The target is an alpha/beta hydrolase from Actinomycetes, or possibly one domain of it. The site is a stretch of beta sheet with hydrophobic side chains exposed, bordered by loops and short helical segments that carry several acidic residues.

Target sequence: MSWDVYIMRVPQDVEEVEDIPGGWEPPSLGMVGEVREVLVEQLPGIVFDNDGRGEYDGPGFRIGIPLPGNDSEEVEMVALFVHGGGDAAGAALAVTEALGARAIETGNGGWLTAETAAEAFNAWQTYRDRVVRGDEVTDTTEST

The starting design is an 88-residue minibinder that meets this surface mainly through helices 1 and 3: MSKEDKEEVKKHLKFIRVMYLVGEIFVRQFPKFEGDFKKIKKLLERILKKLEQFMNQKDPEKKKEILKEIEELRKEVLEIMEKMASNN

Predicted complex (target, then binder):
């Protein structure tokens, strides 16, 4: 189960994530080719497959990054699918800032900020580890 | 409802709203996953129904069981999102 980071150009005057209107269409982050250049710069060693999907192996973590394959398509959102631990929150922040955007993370459903990113990722890792262990231990009722 | 219960409800409602938003944007970029997003929407509706049950439940142990069911449904949503993004 991945920690997801959804990067979009949300106006800075939107205070809370839940203030984003339903059906909202984000402004473009740029064309696929331009977004890929940012990813290569921020995530050195990222590899893209023939369909345009990026994969980055960092210290103690891996990030999957779906992109359309056509360089001329506009990108509304970059989604990061993070597995593992380490300083993945720092990598997610660097990509978000380089795209000139804001990000929502799936742990708390809040903004990814320099002040909170490490804590949010650590809390999510703890939750993920508890859920994975719970799925493996089904015979005993130790927490009921 | 207690303050803790209200915060729990707000947390899961925020999750539902975020997943609808992100899922719609994602399918515009990758239309082949429209069917998977329909599955996500059904799961989000089930979470909403479980939240209604949670708000009406008085028994603390039954409330804990409902929250566990909600967490399982949230896990299913996130697993589908991950599959949409990868070829795994």
């Amino acid at each position: 189960m991945s920690w997801d980071v959804y990067i979009m150009r949300v106006p800075q005057d939107v205070e809370e994530v839940e203030d984003i209107p339903g059906g909202w269409e984000p402004p473009s982050l740029g064309m696929v080719g331009e977004v890929r250049e940012v990813l290569v710069e921020q995530l050195p060693g990222i590899v893209f497959d023939n369909d345009g999907r990026g994969e980055y192996d960092g210290p103690g973590f891996r990030i999957g990054i779906p992109l359309p394959g056509n360089d001329s398509e506009e990108v509304e959102m970059v989604a990061l699918f993070v597995h593992g631990g380490g300083d993945a929150a720092g990598a997610a922040l660097a990509v978000t800032e380089a795209l000139g955007a804001r990000a929502i993370e799936t742990g708390n459903g809040g903004w990814l900020t320099a002040e909170t990113a490490a804590e949010a990722f650590n809390a999510w890792q703890t939750y993920r580890d508890r859920v994975v262990r719970g799925d493996e231990v089904t015979d005993t009722t130790e927490s009921t | 409802m207690s303050k803790e219960d209200k915060e729990e409800v707000k947390k899961h409602l925020k999750f539902i709203r975020v997943m609808y938003l992100v899922g719609e944007i994602f399918v515009r970029q990758f239309p082949k996953f429209e069917g998977d997003f329909k599955k996500i929407k059904k799961l989000l509706e089930r979470i909403l129904k479980k939240l209604e049950q949670f708000m009406n439940q008085k028994d603390p142990e039954k409330k804990k069981e409902i929250l566990k069911e909600i967490e399982e449904l949230r896990k299913e949503v996130l697993e589908i999102m991950e599959k949409m993004a990868s070829n795994n």

All structures and binding effects here are computed, not measured. Each candidate is made from the baseline, the best design so far, and its replacements carry forward only if it does better. Residues belong to the binder unless marked as the target's.

The Val22Ala/Lys68Arg/Lys75Leu candidate should bind about as well as the baseline. In helix 1, Ala22 still touches target Tyr6 and Met77 despite its smaller size. In helix 3, Leu75 keeps target Val131 and adds Met1 and Tyr127, while position 68 has no steady contact either way.

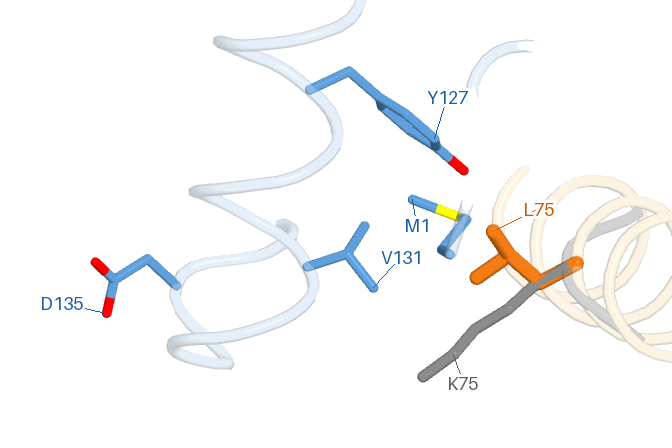
Lys75Leu near target Met1, Tyr127 and Val131, with the old side chain gray, the new one orange and target residues blue. Throughout, dashed lines are the polar contacts of just the one model drawn; the discussion ignores those that don't recur across predictions.

The predicted interface for Arg17Tyr/Leu78His/Glu82Ile is likely worse than the baseline's. Tyr17 keeps the hydrogen bond to the target's Ile20 backbone but drops the one to Glu18. His78 trades target Thr106 for Met1 and Trp124, and nonpolar Ile82 cannot replace glutamate's hydrogen bonds to target Ser2 and His83.

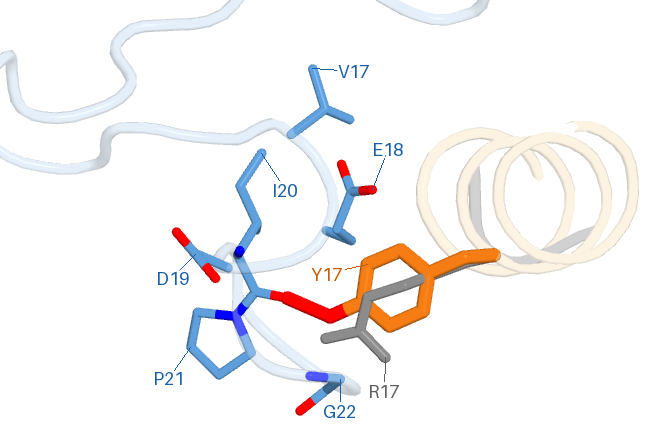
Arg17Tyr beside target Glu18 and Ile20.

Arg17Ala/Ile25Glu/Glu71Arg is predicted to make the binder stick less tightly. Ala17 loses arginine's contacts, and Arg71 only grazes the target. Glu25 still lies against target Pro26 and Met77, but brings a negative charge to that hydrophobic spot, close to target Glu76. Repulsion is a plausible cost.

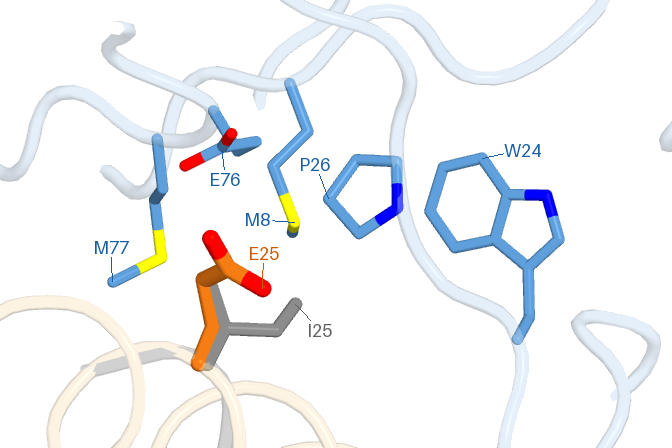
Ile25Glu with target Pro26, Glu76 and Met77.

Arg17Pro/Glu24Phe/Phe30Trp should bind roughly as tightly as the baseline. Neither Pro17 nor Phe24 holds a steady contact, which suggests Arg17's hydrogen bonds are dispensable. In the loop after helix 1, Trp30 covers target Pro66, Leu67 and Pro68 just as phenylalanine does.

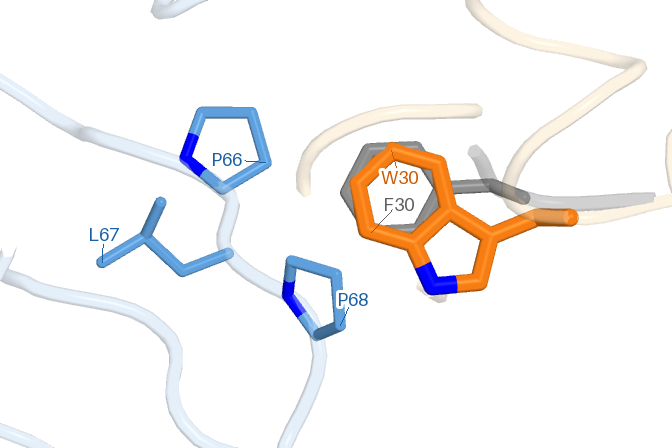
Phe30Trp against target Pro66, Leu67 and Pro68.

For Glu24Thr/Gln29Asn/Ala85Tyr, the modelled interface is likely poorer. Position 24 has little contact to lose, but Asn29, one carbon shorter than glutamine, misses the hydrogen bonds to the target backbone at Glu76 and Met77. Tyr85 adds packing and hydrogen bonds around target Gly54 and Glu55, so extra contacts are no guarantee of improvement.

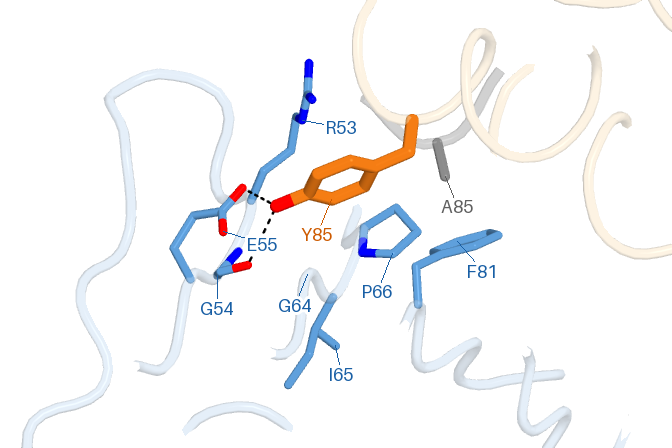
Ala85Tyr among target Arg53, Glu55, Pro66 and Phe81.

Put simply, Ile25Trp/Leu78Glu/Glu82Arg is expected to loosen the binder's grip greatly. Bulky Trp25 leaves target Met77 for Met8 and Trp24. Glu78 loses leucine's packing on target Thr106, and Arg82 gives up the hydrogen bonds to target Ser2 and His83. Both helices are disturbed, so the blame is hard to assign.

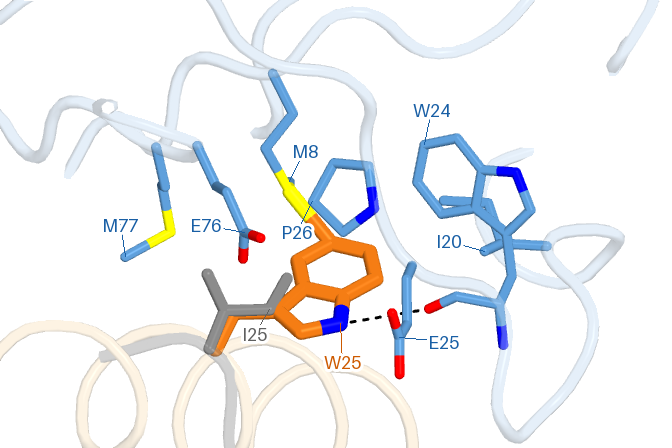
Ile25Trp near target Met8, Trp24, Pro26 and Met77.

Leu21Ile/Val22Thr/Leu78Ile should bind less tightly than the baseline. Ile21 retains target Ile20 but loses Trp24, and Ile78 slips off target Thr106, perhaps because isoleucine branches closer to the backbone than leucine. Thr22 keeps valine's partners while putting a hydroxyl into a largely nonpolar patch.

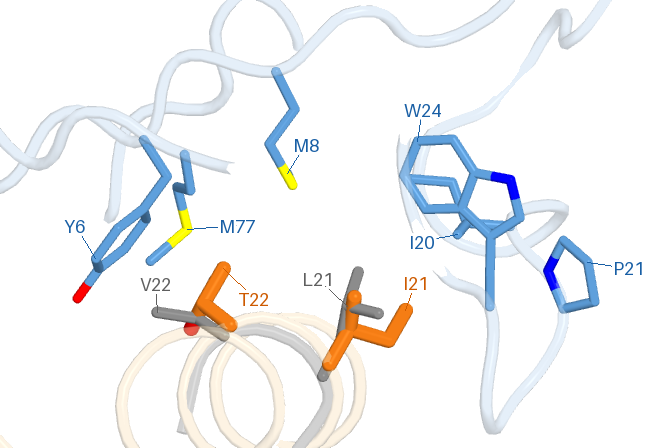
Val22Thr and Leu21Ile with target Tyr6, Ile20, Trp24 and Met77.

The computed interface for Lys14Glu/Arg17Glu/Ala85Asp is likely on a par with the baseline's. Glu14 swaps a salt bridge with target Glu18 for like-charge proximity, and Glu17 hardly reaches that residue. Asp85 forms a salt bridge with target Arg53, which may offset those losses.

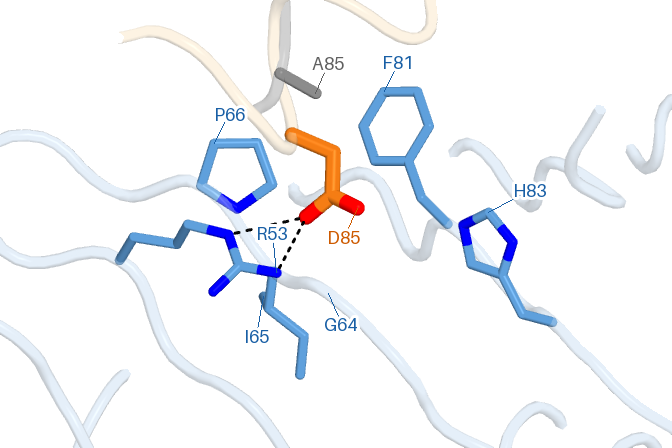
Ala85Asp beside target Arg53, Gly64 and Phe81.

Arg17Ser/Ile25Pro/Phe30His is predicted to weaken the hold. Ser17 makes no lasting contact, Pro25 loses target Met77, and His30 loses target Pro68. The binder also shifts on the target, possibly because proline, lacking a backbone NH, strains helix 1 in the middle of the interface.

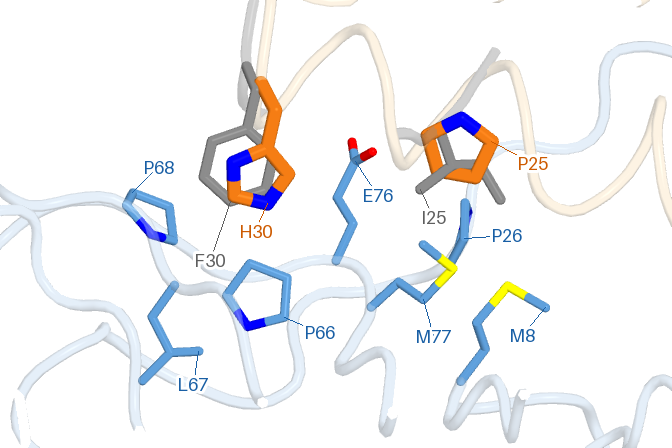
Ile25Pro and Phe30His near target Pro26, Pro66, Pro68 and Met77.

The Arg17Lys/Glu82Asp/Ser86Asn candidate should match the baseline in binding. These replacements are conservative: Lys17 reproduces arginine's hydrogen bonds to the target backbone, and Asp82 still bonds to target Ser2 and His83. Asn86 adds a hydrogen bond to target Arg53, with no evident net benefit.

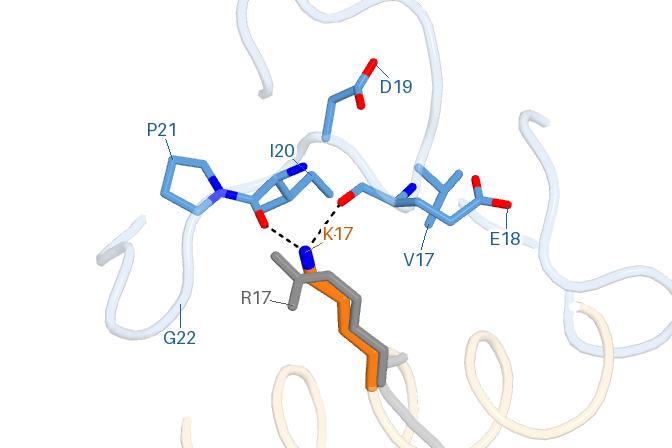
Arg17Lys beside target Glu18 and Ile20.

The predicted interface for Val18Tyr/Val22Tyr/Arg28Tyr is likely far worse. Tyr18 loses valine's packing on target Ile104, Tyr22 moves from target Met77 toward Met8 and Ile104, and Tyr28 forfeits the salt bridge with target Glu76. Two tyrosines a helical turn apart may be too bulky or too polar for this part of the sheet.

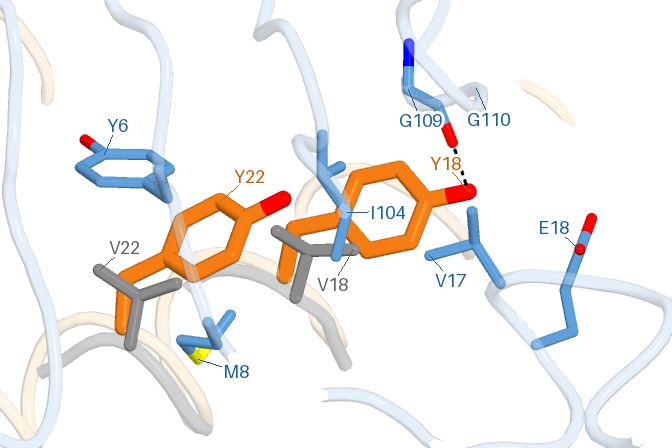
Val18Tyr and Val22Tyr over target Tyr6, Met8 and Ile104.

Arg17His/Val18Pro/Phe26Thr is expected to make the binder stick less well. His17 still bonds to the target backbone, and Pro18 still reaches target Ile104, though proline may unsettle the helix. The clearest loss is at Thr26, which is too small to reproduce phenylalanine's packing on target Pro66 and Met77.

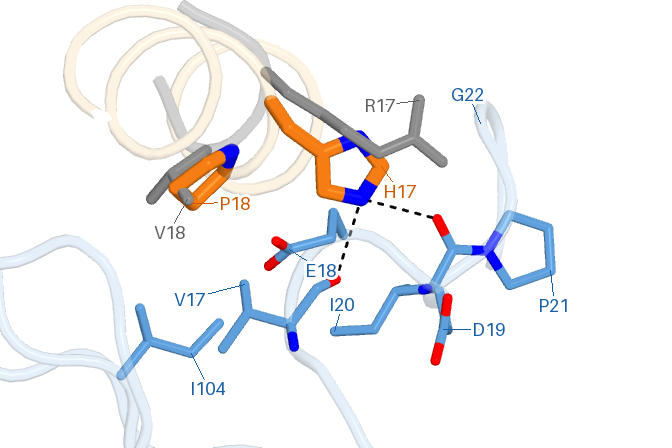
Arg17His and Val18Pro with target Val17, Ile20 and Ile104.

Met81His/Glu82Ala/Ser86Thr should bind more weakly than the baseline. His81 keeps target Tyr6 and gains a hydrogen bond to target Asp4, but Ala82 has no side chain atoms able to bond with target Ser2 or His83. Thr86, like serine, only brushes target Arg53.

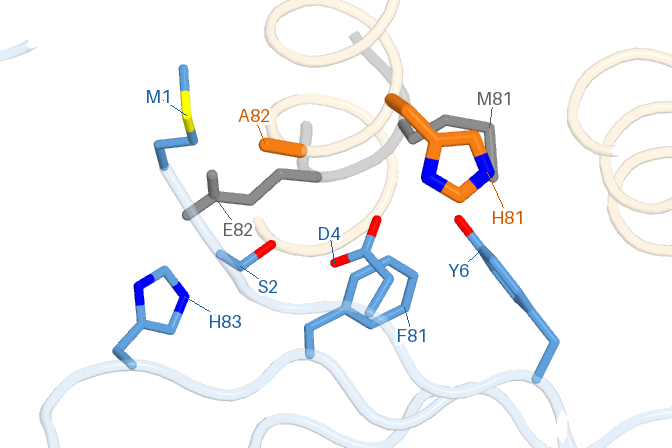
Met81His and Glu82Ala near target Ser2, Asp4, Tyr6 and His83.

The modelled interface for Met19Tyr/Met81Lys/Glu82Asp is likely better, and this candidate becomes the baseline. Both methionines give up their packing on target Tyr6, and Tyr19 touches the target only lightly. Lys81, however, forms a salt bridge with target Asp4 and hydrogen bonds to target Ser2, whose backbone Asp82 also holds. Complementing the target's polar N-terminus is the likeliest explanation, although no replacement is tested alone.

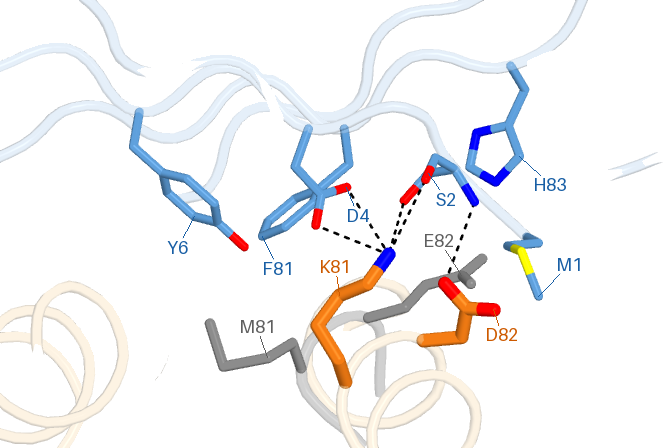
Met81Lys and Glu82Asp with target Met1, Ser2 and Asp4.

Gln29Asn/Phe30Ile/Lys68Arg is predicted to make the binder stick far less tightly. Asn29 keeps the backbone hydrogen bonds to target Glu76 and Met77 this time, and Arg68 loses only a glancing contact. Ile30 drops target Pro68, as histidine did, but the contacts do not fully explain so large a decline.

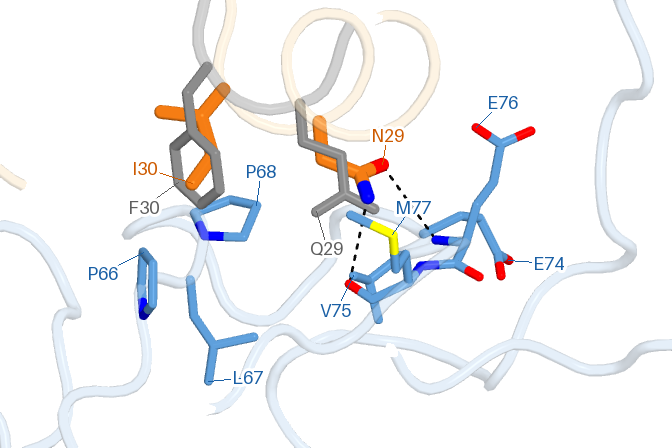
Gln29Asn and Phe30Ile near target Pro66, Pro68, Glu76 and Met77.

Glu4Ala/Glu8Ala/Lys64Gly should bind much like the baseline. None of the original side chains has a steady target contact. Ala8, Lys11 and His12 now meet target Asp139, but these peripheral additions seem to count for little.

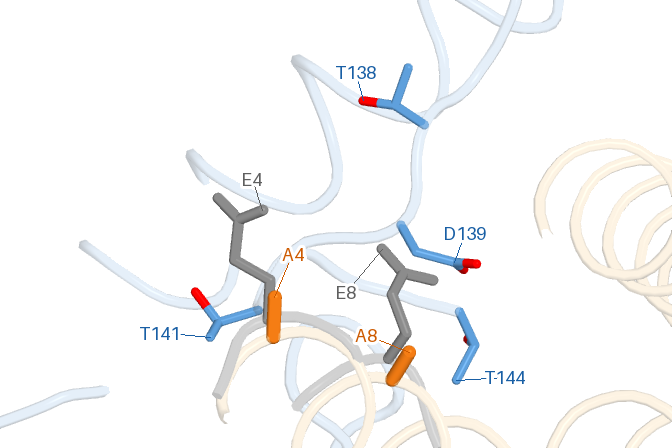
Glu8Ala and Glu4Ala with target Thr138, Asp139 and Thr141.

For Val18Ile/Val22Phe/Lys75Leu, the computed interface is likely stronger, making this the new baseline. Ile18 keeps target Ile104 and adds Tyr6, Val17 and Gly109. Phe22 keeps target Tyr6 and Met77 and reaches Phe81, while Leu75 rests on target Val131 as lysine did. Fuller hydrophobic coverage of the sheet, without tyrosine's hydroxyl, probably explains the gain.

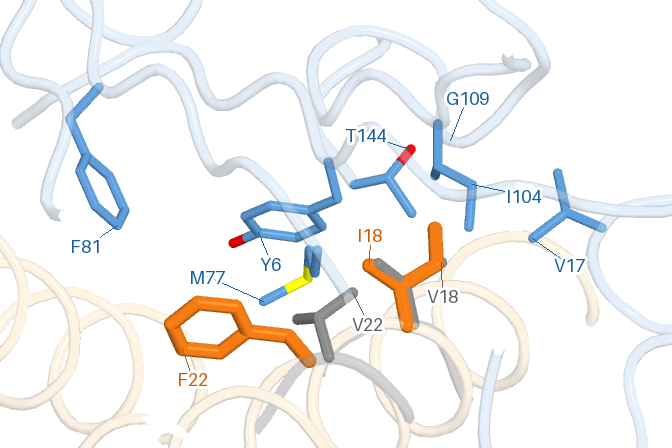
Val18Ile and Val22Phe over target Tyr6, Met77, Phe81 and Ile104.

Put simply, Leu67Arg/Leu78Ser/Ala85Lys is expected to weaken binding greatly. Arg67 has no steady contact, and Ser78 still touches target Met1 but offers much less nonpolar surface. Lys85 gains a hydrogen bond to target His83 while placing a positive charge near target Arg53. The binder shifts, and helix 1 loses packing on target Val17, Ile20 and Met77.

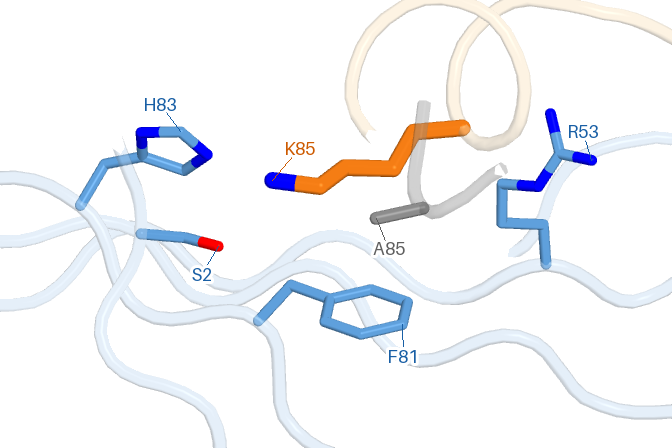
Ala85Lys among target Arg53, Phe81 and His83.

Glu8Gln/Lys14Leu/Lys68Arg should bind about as tightly as the baseline. Gln8 is clear of the target, and Leu14 keeps target Gly109 while exchanging Glu18 and Thr144 for Val17. Arg68 loses the salt bridge that lysine makes with target Glu136 in this baseline, apparently at little cost.

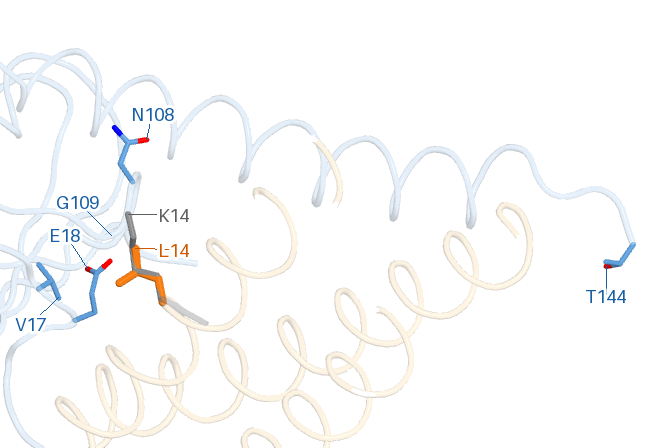
Lys14Leu near target Val17, Glu18 and Gly109.

The best design overall carries Val18Ile/Met19Tyr/Val22Phe/Lys75Leu/Met81Lys/Glu82Asp. It is predicted to bind better than the start, and its interface is modelled with confidence.

Final sequence: MSKEDKEEVKKHLKFIRIYYLFGEIFVRQFPKFEGDFKKIKKLLERILKKLEQFMNQKDPEKKKEILKEIEELRLEVLEIKDKMASNN

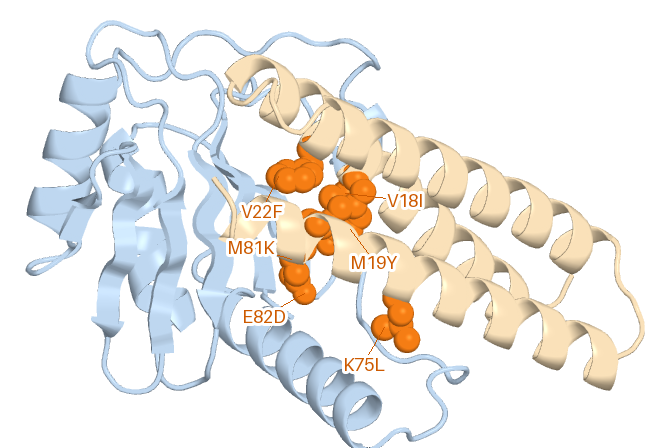
The final complex, with the target pale blue, the binder pale orange and side chains that differ from the start as orange spheres.

The predictions favor a hydrophobic face on helix 1, although replacements always come in groups, so each position's role is an inference. Ile18 and Phe22 cover the sheet around target Tyr6, Phe81 and Ile104, while Leu21, Ile25 and Phe26 extend the packing to target Ile20, Pro26, Pro66 and Met77. Position 30 appears to need an aromatic large enough to span target Pro66 through Pro68. Arg28 and Gln29 supply a salt bridge and backbone hydrogen bonds around target Glu76.

On helix 3, the predictions favor leucine at 78, lysine at 81 facing target Asp4, an acidic hydrogen-bond acceptor at 82 for target Ser2, and a small residue at 85, either alanine or aspartate. Positions 14 and 17 tolerate quite different side chains. Avoid paired tyrosines at 18 and 22, glutamate, tryptophan or proline at 25, shorter side chains at 26 and 29, and tyrosine or lysine at 85.